Side-chain recognition between a minibinder and an actinomycete glutaredoxin

The surface covered by the binder was a patch of loops and adjoining helices on a glutaredoxin from Actinomycetes. It presented a tryptophan and some aliphatic side chains among arginines and acidic residues. The binder, 86 residues long, met it mainly with its second and third helices and the loop between them. All structures and binding outcomes described here were predicted by computation, and none was measured.

Target sequence: MGEIVLYGADWCGDCRRAKAWLREHEVPFTEVDVEHDDAARDRAVEIAGGRRNIPVIVLPDGQVLVEPTNVQLAAAVNG

Starting binder sequence: DDHRDLNRAEVIAFLNELRDRERRRSVNSIMRILRLSRSDANRLYDELYPIVFEAIEARSSTFAPSRVQVLPAFRYLMLEQIKALA

Modelled complex:
């Protein structure tokens, strides 16, 4: 509800990088594993507008980032 | 353009390229973690590589990776295979 949701997988390097940034900047988030949950996988693709790319990051205001850089993530979080 | 999404054939081609390119790094990890000789580690790499290949190939049917995304996934999954044998 008031927390960032990150859809990702452990094998995904970009997912690990985004999580590391969020942790470093003390930004709380809920991680949703798309590797072992077909429903979560399908939700991530739907949220991303059909894109089959991860991570998909949803901000509390509903803004969606797909495969963001740390700069893009920072801008969204701090904006 | 290492950042563009790869189709399945391109993922397979890149994985085939990685077999030789990643051997030394993976063999060094096998030797260190499993305490094997270089000869035994090379043989084990030849057994683990197809497993990691198939794992990435299967995932590419669901998610469309770029080259810069395939390499870290290969390294992660290879390390997981090695650790599972420790």
């Amino acid at each position: 509800m008031g927390e960032i949701v990150l859809y990702g997988a452990d094998w995904c390097g970009d997912c690990r990088r985004a999580k590391a940034w969020l942790r470093e900047h003390e930004v709380p988030f809920t991680e949703v594993d798309v590797e072992h949950d077909d429903a979560a996988r399908d939700r991530a693709v739907e949220i991303a507008g059909g894109r089959r790319n991860i991570p998909v990051i949803v901000l509390p205001d509903g803004q969606v980032l797909v495969e963001p850089t740390n700069v893009q993530l920072a801008a969204a979080v701090n904006g | 353009d290492d950042h563009r999404d790869l189709n399945r054939a391109e993922v397979i081609a890149f994985l085939n390229e990685l077999r030789d390119r990643e051997r030394r790094r993976s063999v060094n990890s096998i030797m260190r973690i499993l305490r094997l000789s270089r000869s035994d580690a090379n043989r084990l790499y030849d057994e683990l590589y197809p497993i990691v290949f198939e794992a990435i190939e299967a995932r590419s049917s669901t998610f469309a990776p770029s080259r810069v995304q395939v390499l870290p996934a290969f390294r992660y999954l290879m390390l997981e295979q090695i650790k599972a044998l420790a």

Every mutation was in the binder. Each mutant was built on and compared with the baseline, meaning the best design up to that point, which at first was the starting sequence.

1. Q69P+L77Q was strongly disfavored by the calculation. In the baseline, Q69 hydrogen-bonded to the target's D14 and E67, and L77 rested against the target's W11. The mutant could not be docked with confidence. Proline cannot donate those bonds and tends to disrupt helices, while glutamine is a more polar partner for an indole ring, so either mutation could have been responsible.

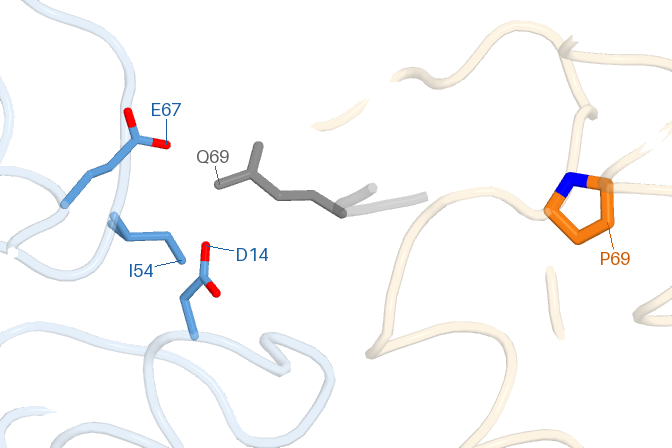
Q69P laid onto the earlier design's pose near target D14, I54 and E67, with the old side chain gray, the new one orange and target residues blue. Throughout, dashed lines are the polar contacts of just the one model drawn; the text follows the consensus of the predictions, so the two can differ.

2. F63Y was expected to be a weaker binder. From the binder's connecting loop, F63 touched the target's W11, V34, R41, R52, N53 and I54. Tyrosine lost R52 and N53 and gained no hydrogen bond, suggesting that the added hydroxyl shifted the ring without finding a partner.

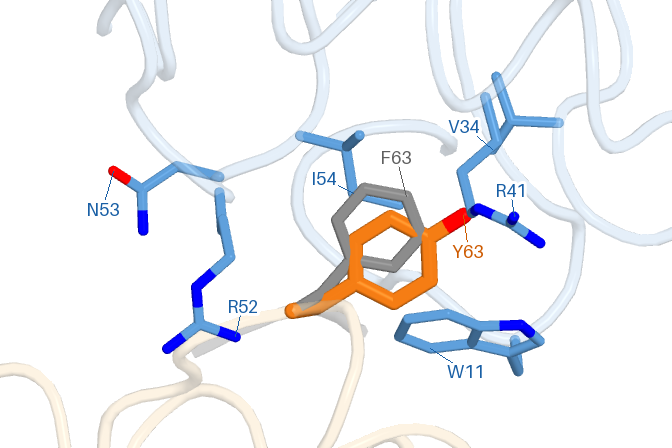
F63Y among target W11, V34, R41, R52, N53 and I54.

3. For S61E+T62D, the predicted effect was neutral. Both positions, at the end of the second helix, kept their backbone-mediated hydrogen bonds to the target's R52. D62 lay against the target's R41, as threonine had, and added a salt bridge to it. Such a pair may recover little more than the cost of shedding water.

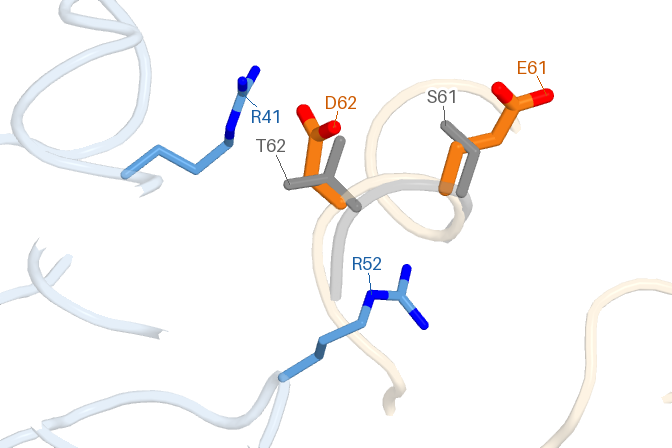
S61E+T62D beside target R41 and R52.

4. R59A left predicted binding about the same. R59, in the second helix, had touched the target's W11 and formed a salt bridge with its E35. Alanine gave up the bridge but still reached W11, which the binder's A73 now met as well. The ion pair appeared dispensable.

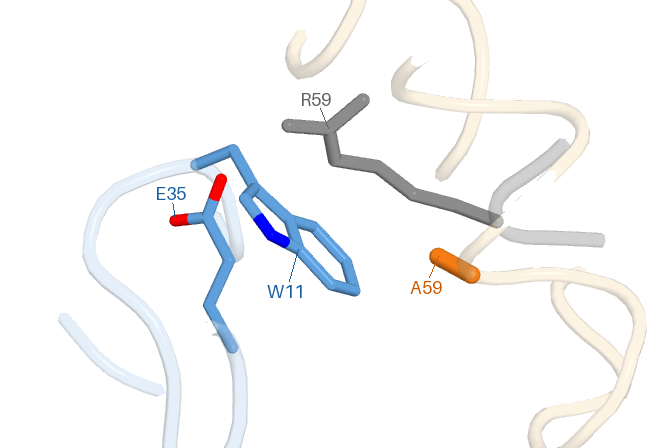
R59A near target W11 and E35.

5. T62F was favored by the calculation and became the baseline. Threonine had touched the target's R41 and made a backbone hydrogen bond with R52, whereas phenylalanine lay against R41, V45 and R52. An aromatic ring suits both valine and the long, partly nonpolar arginine side chain. This broader cover probably outweighed the loss of the hydrogen bond and of the contacts that the binder's S61 and F63 had made with R52.

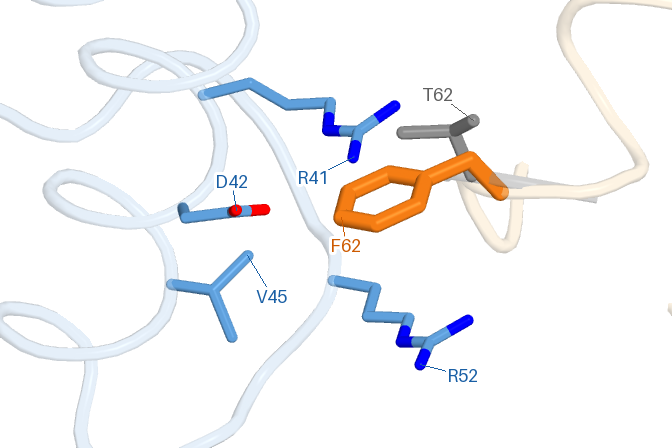
T62F with target R41, D42, V45 and R52.

6. Y76R was expected to be a much weaker binder. Y76, in the third helix, had nestled against the target's D10, W11 and R16, and with arginine no reliable bound arrangement emerged. Removing the ring and bringing a positive charge toward R16 may both have hurt, despite the acidic D10 nearby.

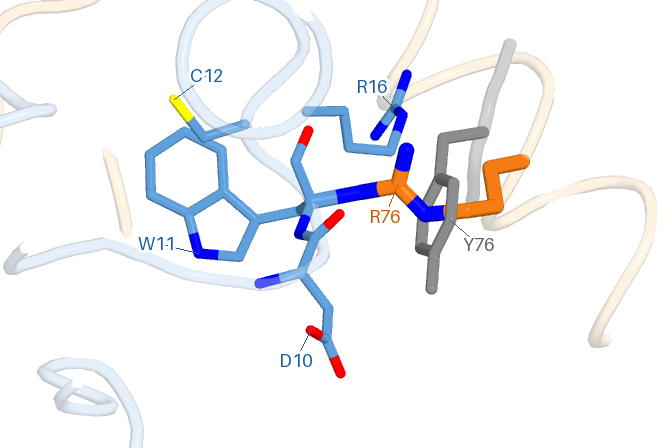
Y76R near target D10, W11, C12 and R16.

7. The predicted effect of F62E was strongly negative. Glutamate still touched the target's R41 and restored the backbone hydrogen bond with R52, but it no longer covered V45 or R52 and formed no salt bridge. As in mutant 3, an acid here did not deliver the benefit of the ring, which suggested that these arginines served better as surfaces to pack against than as charges to pair with.

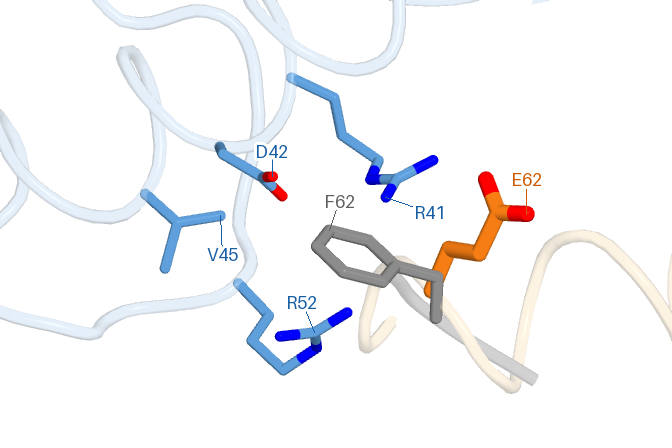
F62E with target R41, D42, V45 and R52.

8. L77K was heavily disfavored by the calculation. Leucine in the third helix had lain against the target's W11, and the lysine mutant yielded no convincing complex. Together with mutant 1, this pointed to a need for a nonpolar side chain at this position.

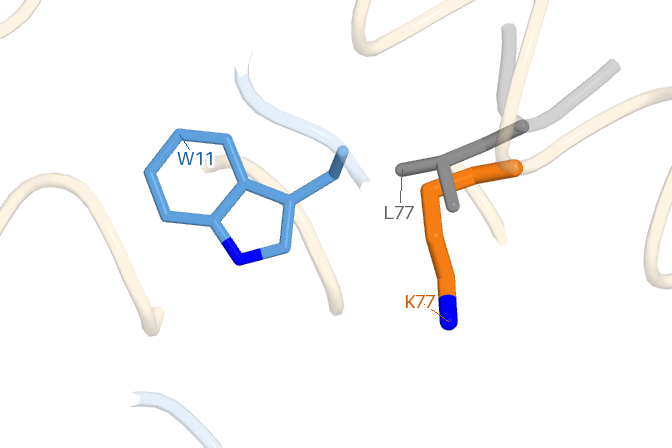
L77K beside target W11.

9. P65L was expected to be a much stronger binder and was carried forward. The loop proline had made no persistent contact with the target, whereas leucine reached W11, joining the binder's R59, F63, Y76 and L77 around it. Fuller burial of the indole was the likely benefit, although releasing the proline's backbone constraint could have contributed.

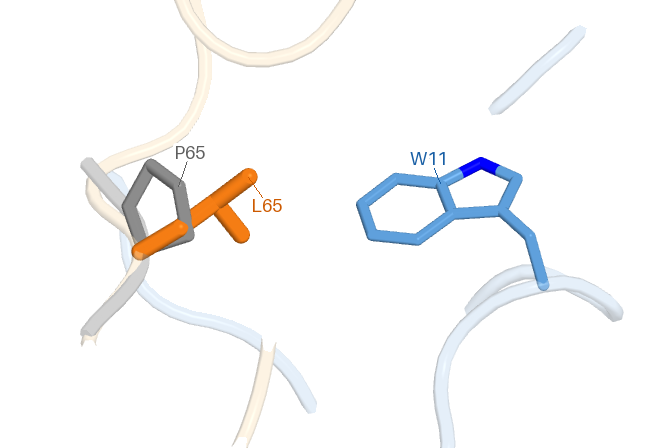
P65L beside target W11.

10. For F63I+Y76L, the predicted effect was large and negative. I63 kept the target's W11 and I54 but lost V34 and R41, and L76 kept W11 and R16 but lost D10. The binder's F62 also came away from V45 and R52, and its A64 lost a backbone hydrogen bond to N53. The smaller aliphatic groups apparently filled the space less well than the rings, though their separate effects were unresolved.

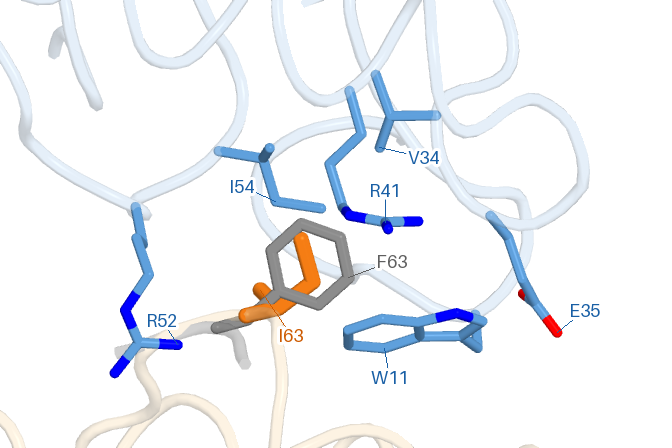
F63I among target W11, V34, E35, R41, R52 and I54.

11. F62Y+Q69H was strongly disfavored by the calculation. Y62 stayed against the target's R41 and V45, gained a hydrogen bond to D42, and traded packing on R52 for a backbone hydrogen bond. H69 kept the bond to the target's E67 but lost those that glutamine had made to D14 and the I54 backbone. The bond from the binder's A64 to N53 also disappeared. The new polar contacts evidently did not compensate, but neither mutation could be blamed alone.

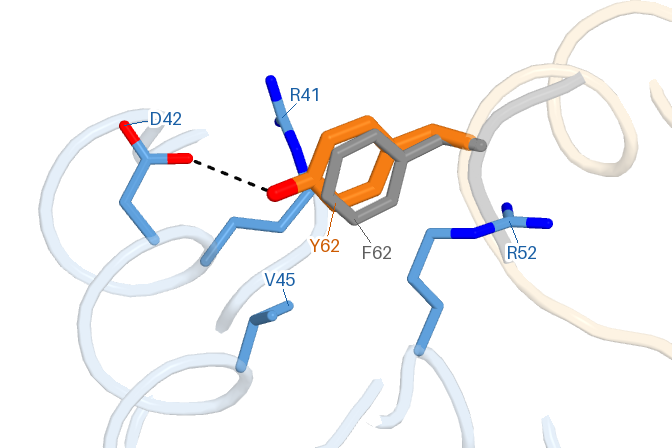
F62Y with target R41, D42, V45 and R52.

12. F63Y, now on a baseline containing F62 and L65, had essentially no predicted effect. Tyrosine lost the target's V34 while keeping W11, R41 and I54. The contacts with R52 and N53 that it had forfeited in mutant 2 were already absent from this baseline, which may explain why the same mutation was now tolerated.

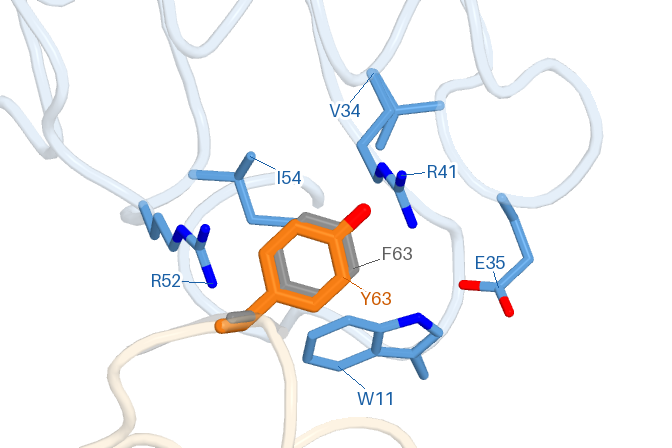
F63Y among target W11, V34, E35, R41, R52 and I54.

13. The predicted effect of A9S+P72D was positive, and both mutations entered the baseline. Position 9, in the first helix, had no lasting contact with the target before or after. P72 had only grazed the target's W11, G13 and R16, whereas D72 settled against G13, although near the like-charged D14. The contacts did not clearly explain the gain. Removing a proline from the third helix may have helped, but neither mutation was tested alone.

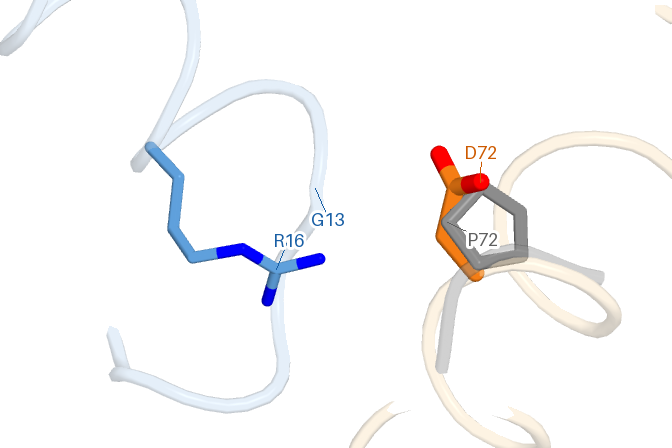
P72D near target G13 and R16.

14. A64T was neither favored nor disfavored by the calculation. This loop position kept its main-chain hydrogen bond to the backbone of the target's R52, an interaction that needs no particular side chain. Threonine replaced the hydrogen bond to the target's N53 with packing against it, apparently an even exchange.

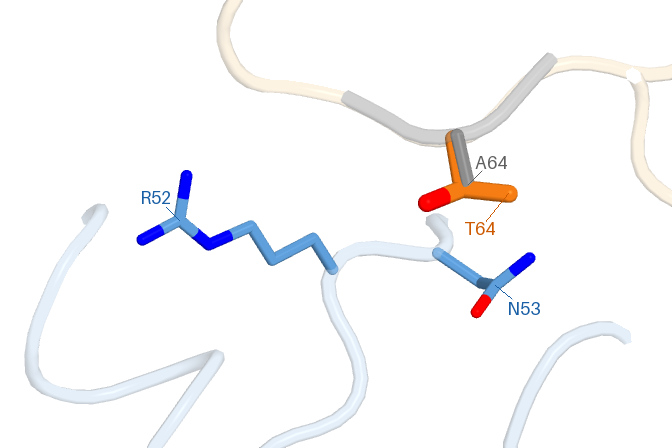
A64T beside target R52 and N53.

15. D72E+L77M was expected to bind about as well as the baseline. The longer E72 remained against the target's G13 and near D14, and it reached a salt bridge with R17. M77 took over leucine's contact with W11, consistent with a need for nonpolar character there. Once again, a mutant with an extra ion pair showed no net gain.

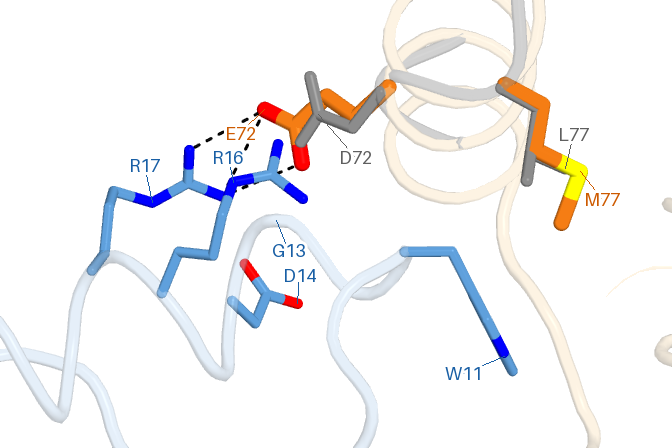
D72E+L77M with target W11, G13, D14, R16 and R17.

16. Q69H+D72E was disfavored by the calculation. E72 made the same contacts as in mutant 15, but H69 bonded only to the target's D14, losing E67, and the binder's A64 lost its bond to N53. Since E72 had been tolerated alongside M77, histidine was the likelier cause. Here and in mutant 11, it failed to span the two acids as the flexible glutamine amide did.

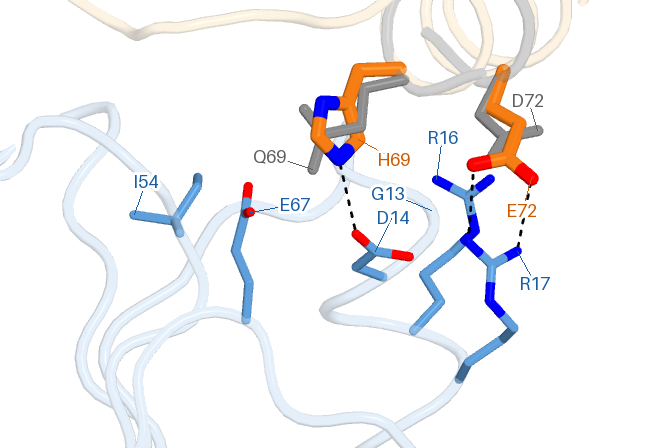
Q69H+D72E with target G13, D14, R16, R17, I54 and E67.

17. V68R made little difference to predicted binding. Valine in the third helix had made no regular contact with the target, and arginine reached out to form a salt bridge with the target's D14. Competition from water and the cost of ordering a long side chain may have cancelled the attraction.

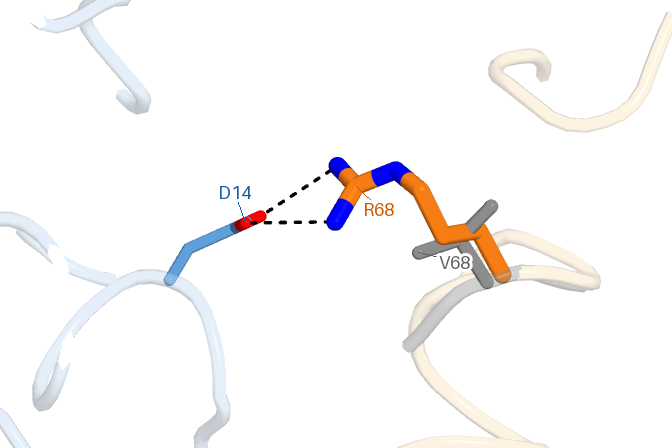
V68R beside target D14.

18. The predicted effect of D5N+A64W was neutral. N5, near the binder's amino terminus, kept the hydrogen bond to the target's N53 and removed a negative charge from the vicinity of E67. W64 preserved the backbone hydrogen bonds and spread across the target's R51, R52 and N53. The contacts did not reveal why these apparently useful changes brought no gain.

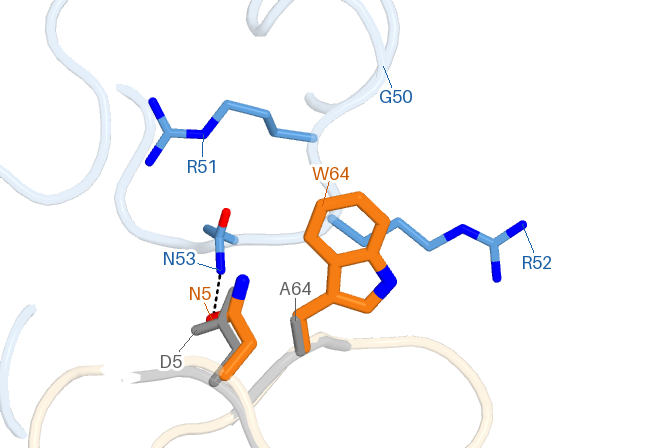
D5N+A64W with target G50, R51, R52 and N53.

19. L65I+Y76L was expected to be a weaker binder. The β-branched I65 only brushed the target's W11, and L76 retained R16 while losing D10 and W11. The bond from the binder's A64 to N53 was also lost. Both mutations withdrew cover from the tryptophan, a plausible cause of the decline that could not be divided between them.

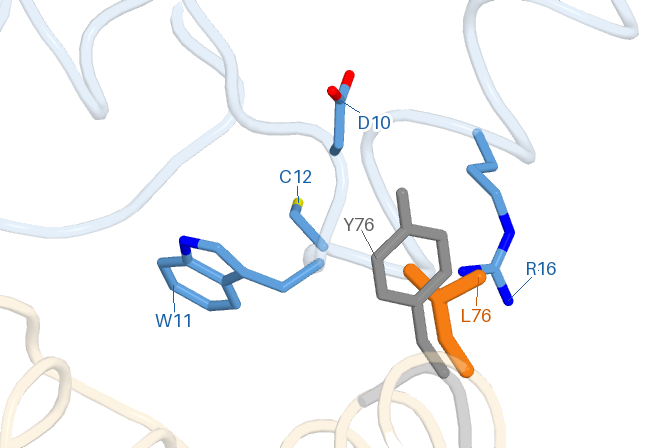
Y76L near target D10, W11, C12 and R16.

The best design overall was mutant 13, which carried A9S+T62F+P65L+P72D relative to the start. It had a confidently modelled interface and was expected to be a much stronger binder than the starting design.

Final binder sequence: DDHRDLNRSEVIAFLNELRDRERRRSVNSIMRILRLSRSDANRLYDELYPIVFEAIEARSSFFALSRVQVLDAFRYLMLEQIKALA

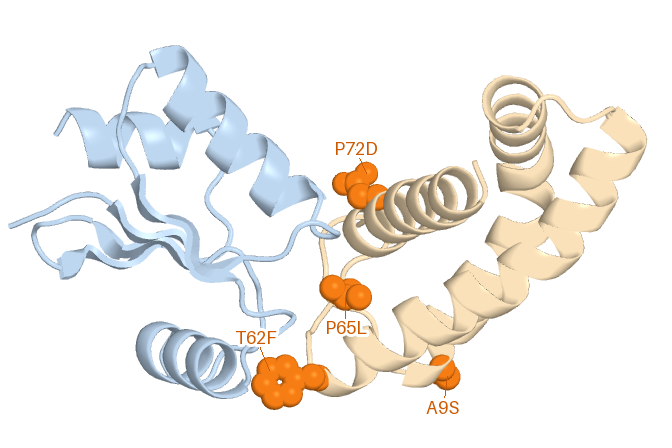
The whole final complex, with the target pale blue, the binder pale orange and the side chains that differ from the start as orange spheres.

Against this target, the predictions favored close nonpolar and aromatic cover, above all around the target's W11. On the binder, that meant leucine at 65, leucine or methionine at 77, tyrosine at 76 and an aromatic ring at 63, where phenylalanine was the safer choice. They also favored phenylalanine at 62, lying across the target's R41, V45 and R52. The preferred polar contacts were glutamine at 69, bridging the target's D14 and E67, and the backbone at 64, which held the target's R52 with side chains small or large. An acid at 72 was compatible with the best predicted binding, though its own contribution was not isolated.

The calculations argued against positive charge at 76 or 77 and glutamate at 62. With less certainty, because the mutations came in pairs, they also argued against histidine or proline at 69, glutamine at 77, isoleucine at 65 and aliphatic replacements for the rings at 63 and 76. Although the target's surface was rich in charges, mutants that added or removed a salt bridge while keeping their packing and hydrogen bonds showed little change in predicted binding.